Designing a minibinder against a LytTR-type domain

The starting design is a helical minibinder of 94 residues that lays its first helix against an arginine-rich surface of its target, an HTH LytTR-type domain-containing protein from Secundilactobacillus.

Target sequence: MNILFNIAQRFTEPMITINASEKTPDLVTLAVSIDRLVNQTTLIGYQQEQRIVVPLYRVIRFYTQSRVVMCETADGVYRMRERLYELRDRLSGVSFIAISSSEIVSKTAIESFSLTKQGSYQIHLITGDATYTSRRYMKNIREAFLK

Starting binder sequence: QEEELPEIDSIEEVVDYLLDLAERFGFAIAEGDIEAAEAAGRQVRRAYRELERRAGEGQAIRAIKRFMREEGVEDPDFYLDNIRNALRFVAELQ

Predicted starting complex, target first:
């Protein structure tokens, strides 16, 4: 892979572009790794009464449960004060994808997809868990992971 | 007592949730899972009533159509039919 600089006064903010003939899983992993290096983002989660600093790269997913947004990591599940819509807007980038009105998932946490006989889509996470996507969101998932 | 900021759901967020519920109801019916269809249908009714409260009585369908148009939702009749069918289904359980 070649690394080039494109320097012009019209660029008000630096950006990184990956140029390739197709979007492969290896390139998605690379983009997520670059995002982590450049944008070392943390969130505040709550467990019981304690504030926990959660690095974004450790997040598997955000989902709603009983009108509360939960943040799942390998180390635990934390309550968020943000609404899911706010997290969706803040986390715009290459690392996360909305899979329904109630759930957004880290792209690197997705192991596979399957279609049930009934026409439902399942997303299999690296945790061994499965979750469902809605038809309205599956278009975005196909564009992110399939040619 | 833990203090959480009140969650303020917009009309758009309620509709977004309602469309996913409508899909869930449709799949439950197609699978013949009557218990899942009842659960999803009651959730559709609950969300629909909340939408009416926020958008105004009699305005829920208009709000749903507006959302689907603005968001470019494909096959809007699928969602409208499932919402109407879910409301009828739950009403007939009584």
């Amino acid at each position: 892979m070649n690394i080039l600089f494109n320097i012009a006064q019209r660029f008000t903010e630096p950006m990184i572009t990956i140029n390739a003939s197709e979007k492969t899983p290896d390139l998605v992993t690379l983009a997520v790794s670059i995002d982590r290096l450049v944008n070392q983002t943390t969130l505040i989660g709550y467990q019981q009464e304690q504030r926990i600093v959660v690095p974004l790269y450790r997040v598997i997913r955000f989902y709603t449960q009983s009108r509360v947004v939960m943040c799942e990591t390998a180390d635990g599940v934390y309550r968020m004060r943000e609404r899911l819509y706010e997290l969706r807007d803040r986390l715009s980038g290459v690392s996360f994808i909305a899979i329904s009105s109630s759930e957004i998932v880290s792209k690197t946490a997705i192991e596979s997809f399957s279609l049930t006989k009934q026409g439902s889509y399942q997303i299999h996470l690296i945790t061994g868990d499965a979750t469902y996507t809605s038809r309205r969101y599956m278009k975005n998932i196909r564009e992110a992971f399939l040619k | 007592q833990e203090e959480e900021l009140p969650e303020i759901d917009s009309i758009e967020e309620v509709v977004d949730y309602l469309l996913d519920l409508a899909e869930r109801f449709g799949f439950a019916i197609a699978e013949g899972d009557i218990e899942a269809a009842e659960a999803a249908g009651r959730q559709v009714r609950r969300a629909y009533r909340e939408l009416e409260r926020r958008a105004g009585e009699g305005q829920a369908i208009r709000a749903i159509k507006r959302f689907m148009r603005e968001e470019g939702v494909e096959d809007p009749d699928f969602y409208l039919d499932n919402i109407r069918n879910a409301l009828r289904f739950v009403a007939e359980l009584q």

Along that helix, Glu13 forms a salt bridge with the target's Arg83, Asp16 with its Arg88 and Arg136, and Asp20 with Arg136 again. Binder Glu23 and Phe27 lie against target Arg135, while binder Leu19, Val73 and Tyr79 gather around target Arg136. Every structure here is computed, and every verdict on binding is a prediction from a modeled interface, not a measurement. Each mutant is compared with its parent, the best design so far.

1. Problem: What does E7L do in the binder's opening loop? Solution: Predicted affinity is about the same, and the parent stays. Leucine rests against target Arg83 as the glutamate did, so this contact seems not to need a charge. Binder Glu13 also loses its salt bridge to that arginine, with no evident net cost.

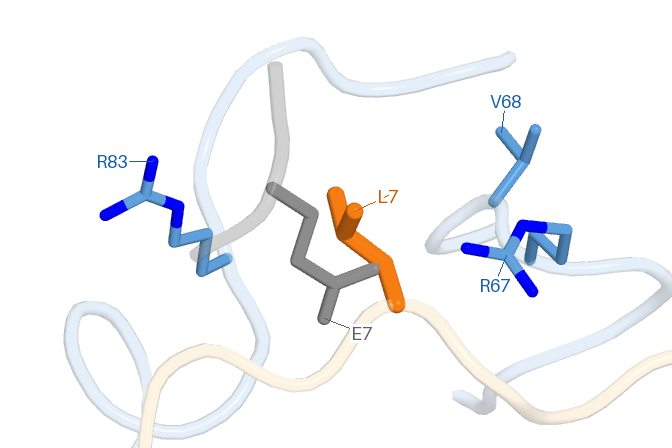
E7L near target Arg67, Val68 and Arg83, with the old binder laid onto the new pose, the old side chain gray, the new one orange and target residues blue. Only one of the repeated predictions is pictured each time, with dashes for its possible hydrogen bonds; some don't hold up in repeat predictions, and the text doesn't count them.

2. Problem: How does D16E, a longer acid in helix 1, fare? Solution: Predicted affinity falls sharply. Binder Asp16 pairs with target Arg88 and Arg136, hydrogen-bonds to Tyr137 and touches Ser101, whereas the mutant cannot be placed reliably. Since the charge is unchanged, the extra methylene probably carries the carboxylate out of position.

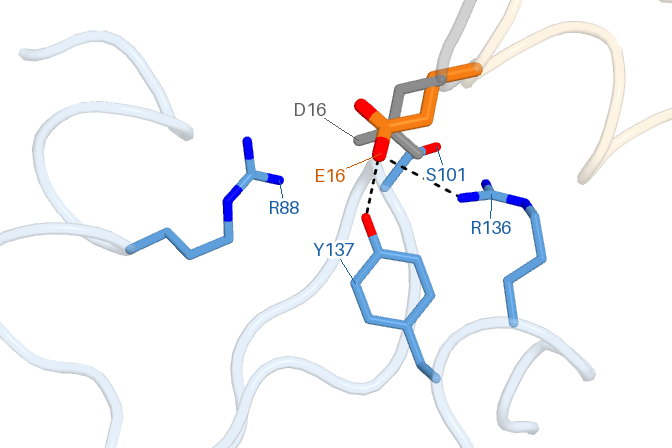
D16E among target Arg88, Ser101, Arg136 and Tyr137.

3. Problem: What follows from combining L5F and I8F in the opening loop with F67Y in helix 3? Solution: The result is a large predicted loss. In the parent, Leu5 has no lasting contact, while Ile8 and Phe67 only graze target Arg83 and Arg136, respectively. The mutant has no dependable pose. Added bulk may disturb the binder's own packing, but no single replacement can be blamed.

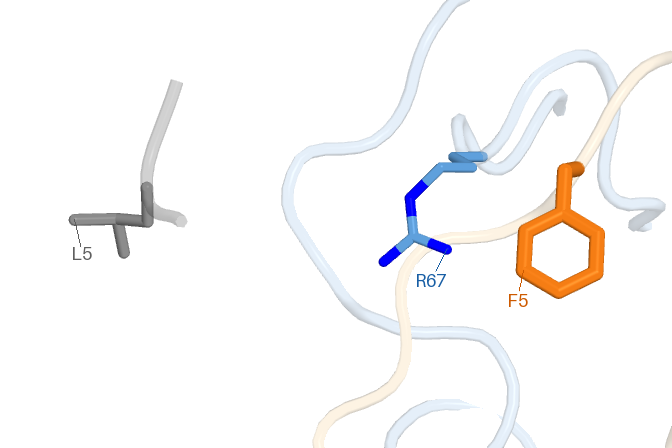
L5F near target Arg67, with the mutant laid onto the parent's pose.

4. Problem: What happens when E7S puts a small polar residue in the opening loop? Solution: The mutant is about level by the score and is not kept. Serine gives up the glutamate's contact with target Arg83, which suggests that this contact contributes little.

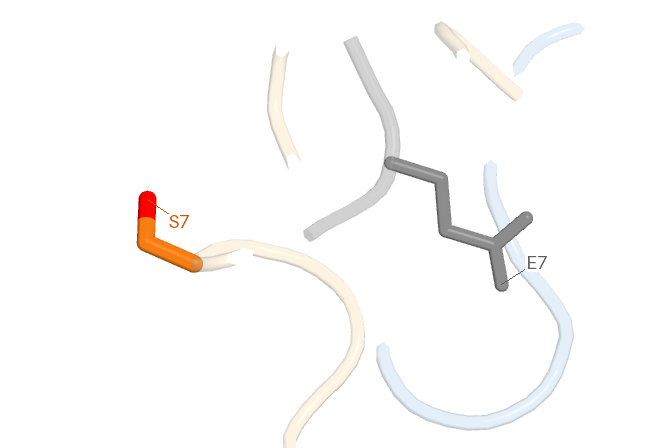
E7S, with the old binder laid onto the new pose and no target residue close enough to draw.

5. Problem: How do E13Y, L19Q and D20V act together in helix 1? Solution: The mutant is far inferior by the score. In the parent, Glu13 pairs with target Arg83, Leu19 lies against target Arg136, and Asp20 bridges to that arginine while hydrogen-bonding to target Ser101 and Ser134. No reliable pose remains. Removing acids from this positive surface is a plausible cause, though the replacements are not tested separately.

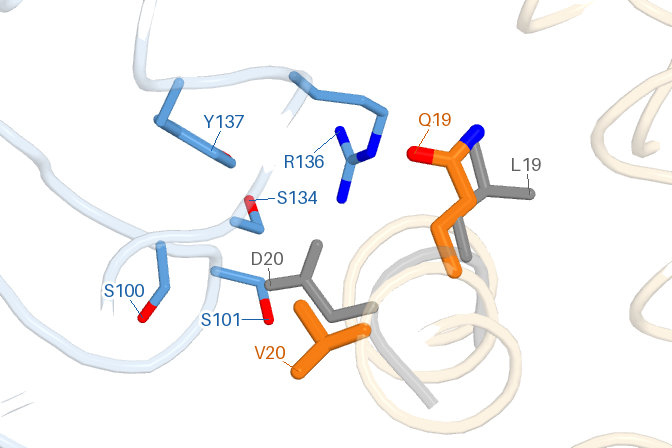
D20V and L19Q near target Ser101, Ser134 and Arg136, with the mutant laid onto the parent's pose.

6. Problem: What comes of E7L together with E35R in helix 2 and A86G in helix 4? Solution: Predicted affinity rises, and all three replacements pass into the new parent. Binder residue 7 moves from target Arg83 to Arg67, while positions 35 and 86 make no stable target contact before or after. E7L alone was neutral, so the others presumably matter, but the contacts do not show how.

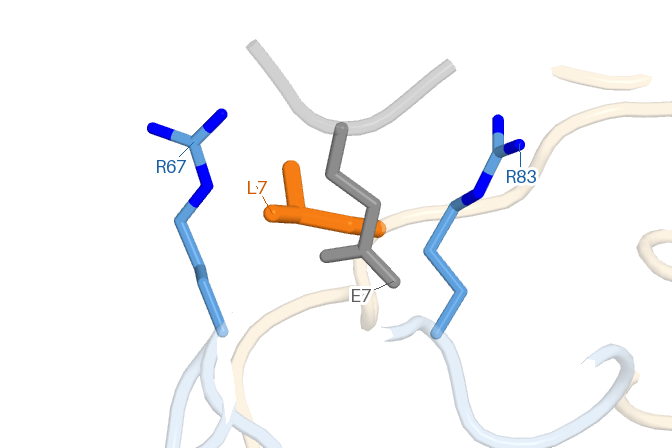
E7L beside target Arg67 and Arg83.

7. Problem: What is the effect of Y79L in helix 4? Solution: Predicted affinity falls steeply. Binder Tyr79 lies against target Arg136, and with leucine there the binding pose becomes uncertain. An aromatic ring offers arginine a broad, flat surface that a shorter, branched side chain probably cannot supply.

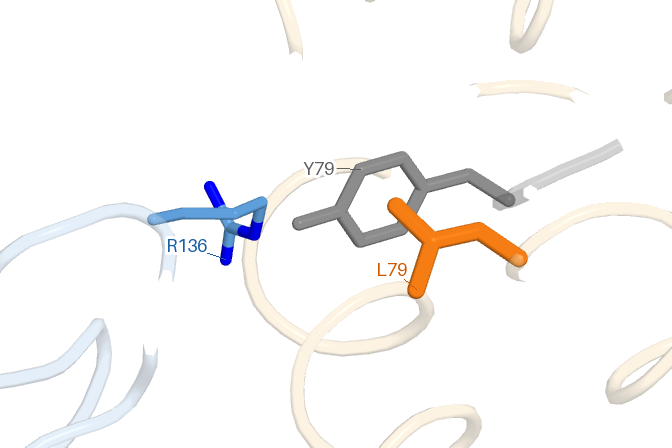
Y79L beside target Arg136.

8. Problem: How does E23D, a shorter acid in helix 1, compare? Solution: It brings a predicted loss. Binder Glu23 touches target Ser134 and Arg135 and hydrogen-bonds to the latter's backbone, but aspartate keeps only the packing against Arg135, apparently for lack of reach. Binder Phe27 also parts from that arginine, and binder Glu31 loses its hydrogen bond to target Gln118.

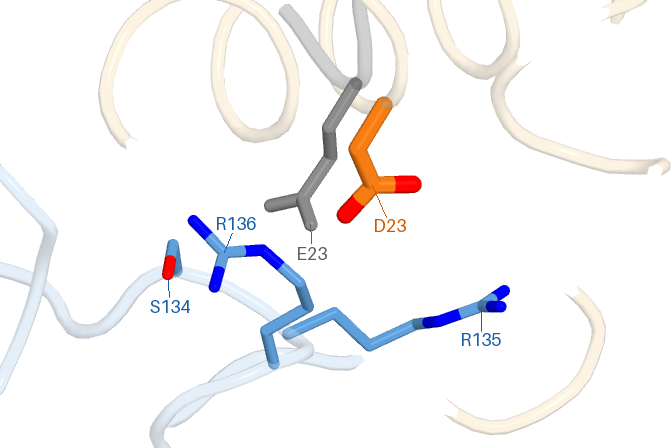
E23D alongside target Ser134, Arg135 and Arg136.

9. Problem: What happens when F27N trades a ring for an amide in helix 1? Solution: The mutant is superior by the score and becomes the parent. Phenylalanine leaned on target Gln118 and Arg135, and asparagine keeps the first contact while hydrogen-bonding to the arginine. Target Arg135 also gains a salt bridge from binder Glu23 and packing from binder Phe78, and binder Asp16 adds a hydrogen bond to target Tyr85. A small polar residue seems to suit this polar patch.

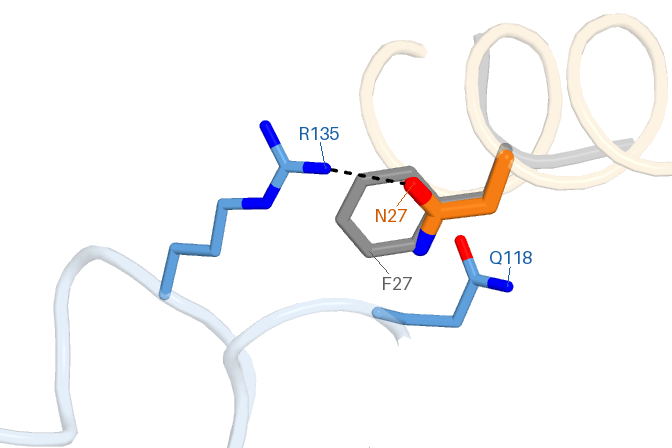
F27N beside target Gln118 and Arg135.

10. Problem: Where do N27F in helix 1 and F78Y and G86A in helix 4 lead? Solution: They produce a large predicted loss. Target Arg135 loses its hydrogen bond from binder residue 27 and its salt bridge from Glu23, and the new Tyr78 only brushes it. Binder Asp16 drops its bond to target Tyr85, while Ala86 stays off the interface. Undoing F27N probably explains some of the loss, but the share of the other replacements is unresolved.

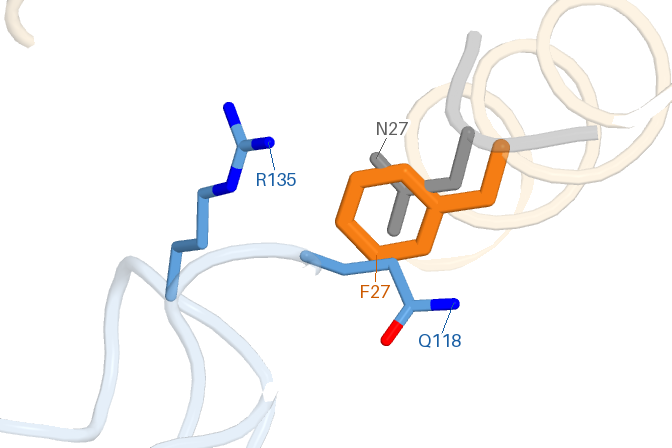
N27F beside target Gln118 and Arg135.

11. Problem: What does R24F do in helix 1? Solution: Predicted affinity falls. Neither side chain holds a contact with the target, so the interface offers no direct explanation. The arginine may help support the binder's own structure.

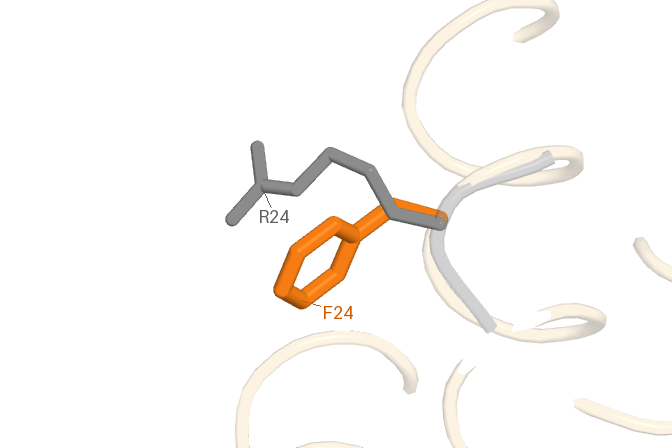
R24F, with no target residue near enough to draw.

12. Problem: How does helix 1 respond to D16Y? Solution: By the score, the mutant is far inferior. Binder Asp16 had linked target Tyr85, Arg88, Arg136 and Tyr137, and tyrosine yields no trustworthy pose. Taken with D16E, this suggests that the site calls for both a negative charge and a short side chain.

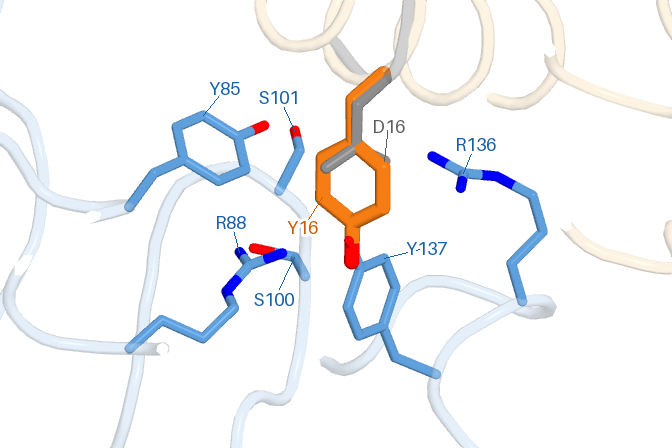
D16Y among target Tyr85, Arg88, Arg136 and Tyr137, with the mutant laid onto the parent's pose.

13. Problem: What does I8F do by itself in the opening loop? Solution: It gives a predicted gain and is carried forward. Isoleucine had no persistent contact, and phenylalanine only skims target Arg83, too little to explain the result clearly. The loss in mutant 3 therefore probably involved the accompanying replacements or the earlier background.

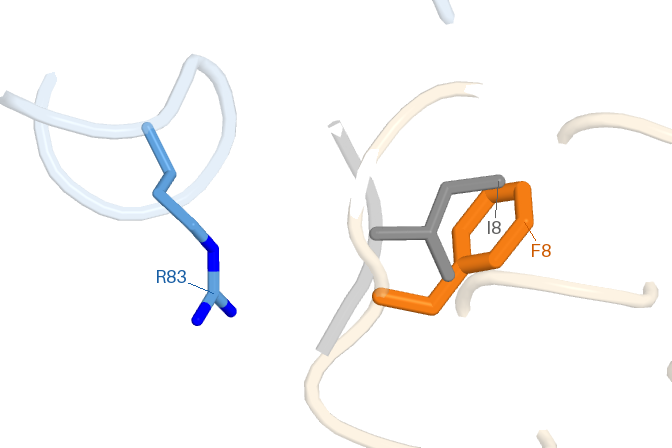
I8F near target Arg83.

14. Problem: What follows when I34E places an acid in helix 2? Solution: Predicted affinity is essentially unchanged, and the parent stays. Neither residue engages the target, so the added negative charge is presumably not placed where the target's arginines can use it.

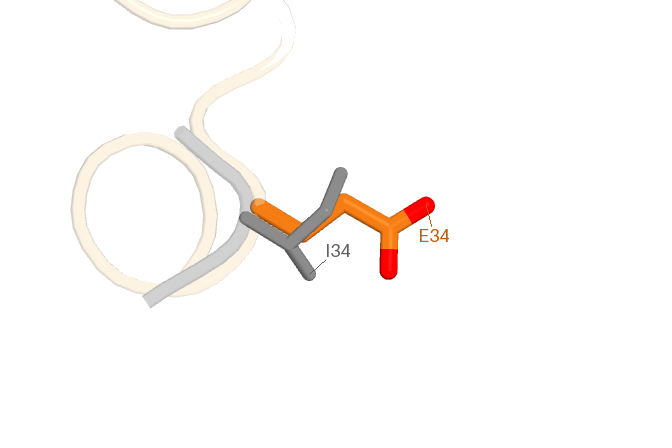
I34E, with no target residue close enough to be shown.

15. Problem: How does D9E fare in the opening loop? Solution: This mutant is inferior by the score. Both acids lie against target Arg83 and form a salt bridge with it, leaving the difference unexplained by contacts. Holding the more flexible glutamate in place may carry a cost.

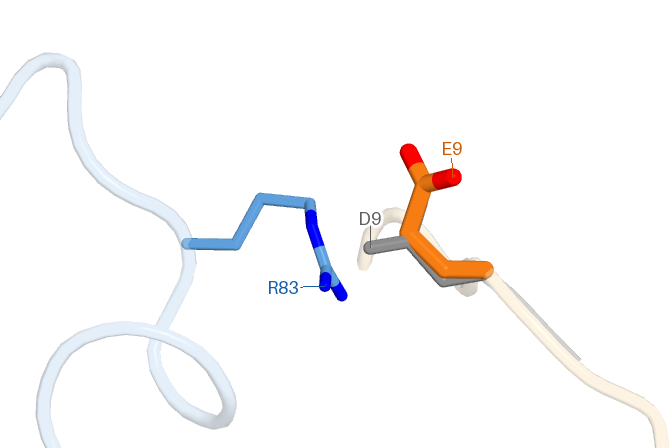
D9E beside target Arg83.

16. Problem: What results from E3Y in the opening loop with L19D and E23Q in helix 1? Solution: Predicted affinity falls a long way. The parent's Glu3 touches target Ser66, its Leu19 flanks target Arg136, and its Glu23 bonds to the backbone of target Arg135. The mutant cannot be positioned with confidence. As in mutant 5, losing the binder's nonpolar Leu19 is a possible cause, but neither mutant isolates it.

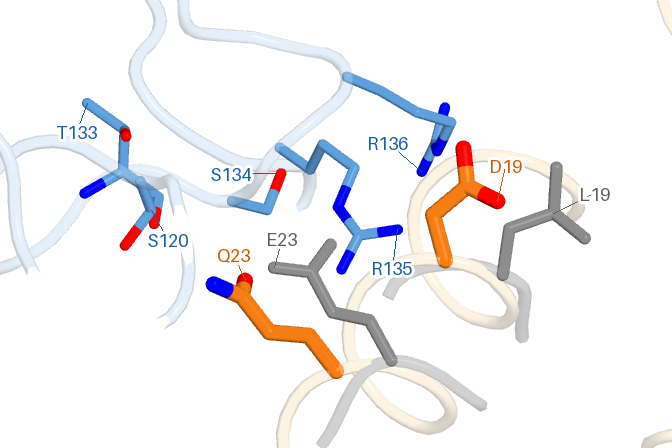
E23Q and L19D near target Ser134, Arg135 and Arg136, with the mutant laid onto the parent's pose.

17. Problem: What does E3N do near the binder's amino terminus? Solution: Predicted affinity holds roughly steady, and the replacement is not kept. Asparagine lets go of target Ser66, and binder Asp9 no longer packs against target Arg83. Both contacts appear dispensable.

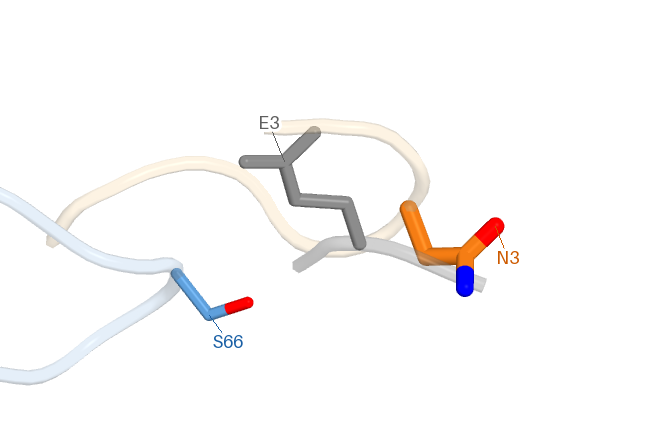
E3N near target Ser66.

The best design overall is mutant 13, which carries E7L, I8F, F27N, E35R and A86G. It is far superior to the starting design by the score, and its interface is predicted with confidence.

Final binder sequence: QEEELPLFDSIEEVVDYLLDLAERFGNAIAEGDIRAAEAAGRQVRRAYRELERRAGEGQAIRAIKRFMREEGVEDPDFYLDNIRNGLRFVAELQ

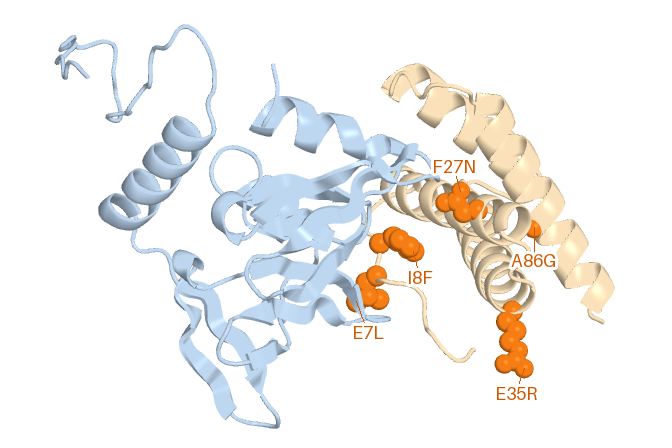
The whole final complex, with the target pale blue, the binder pale orange and side chains that differ from the start as orange spheres.

The predictions favor a binder whose first helix presents acids of well-matched length to the target's arginines. Position 16 is best as aspartate, meeting target Arg88 and Arg136, and position 23 as glutamate, reaching the backbone of target Arg135. Binder Glu13 and Asp20 extend this network, although neither is tested alone. Around target Arg136, the models favor aromatic Tyr79 on the binder, accompanied by nonpolar Leu19 and Val73.

Toward the edges, the predictions prefer asparagine to phenylalanine at binder position 27, beside target Gln118, though its hydrogen bond to target Arg135 is absent from the final model. In the opening loop they favor Phe8 and Asp9 near target Arg83, while binder positions 3 and 7 tolerate some change. They weigh against enlarging Asp16, lengthening Asp9, shortening Glu23, trading Tyr79 for leucine or putting phenylalanine in place of Arg24. On this surface, keeping a residue's charge is not enough to keep predicted affinity, because its reach appears to matter too.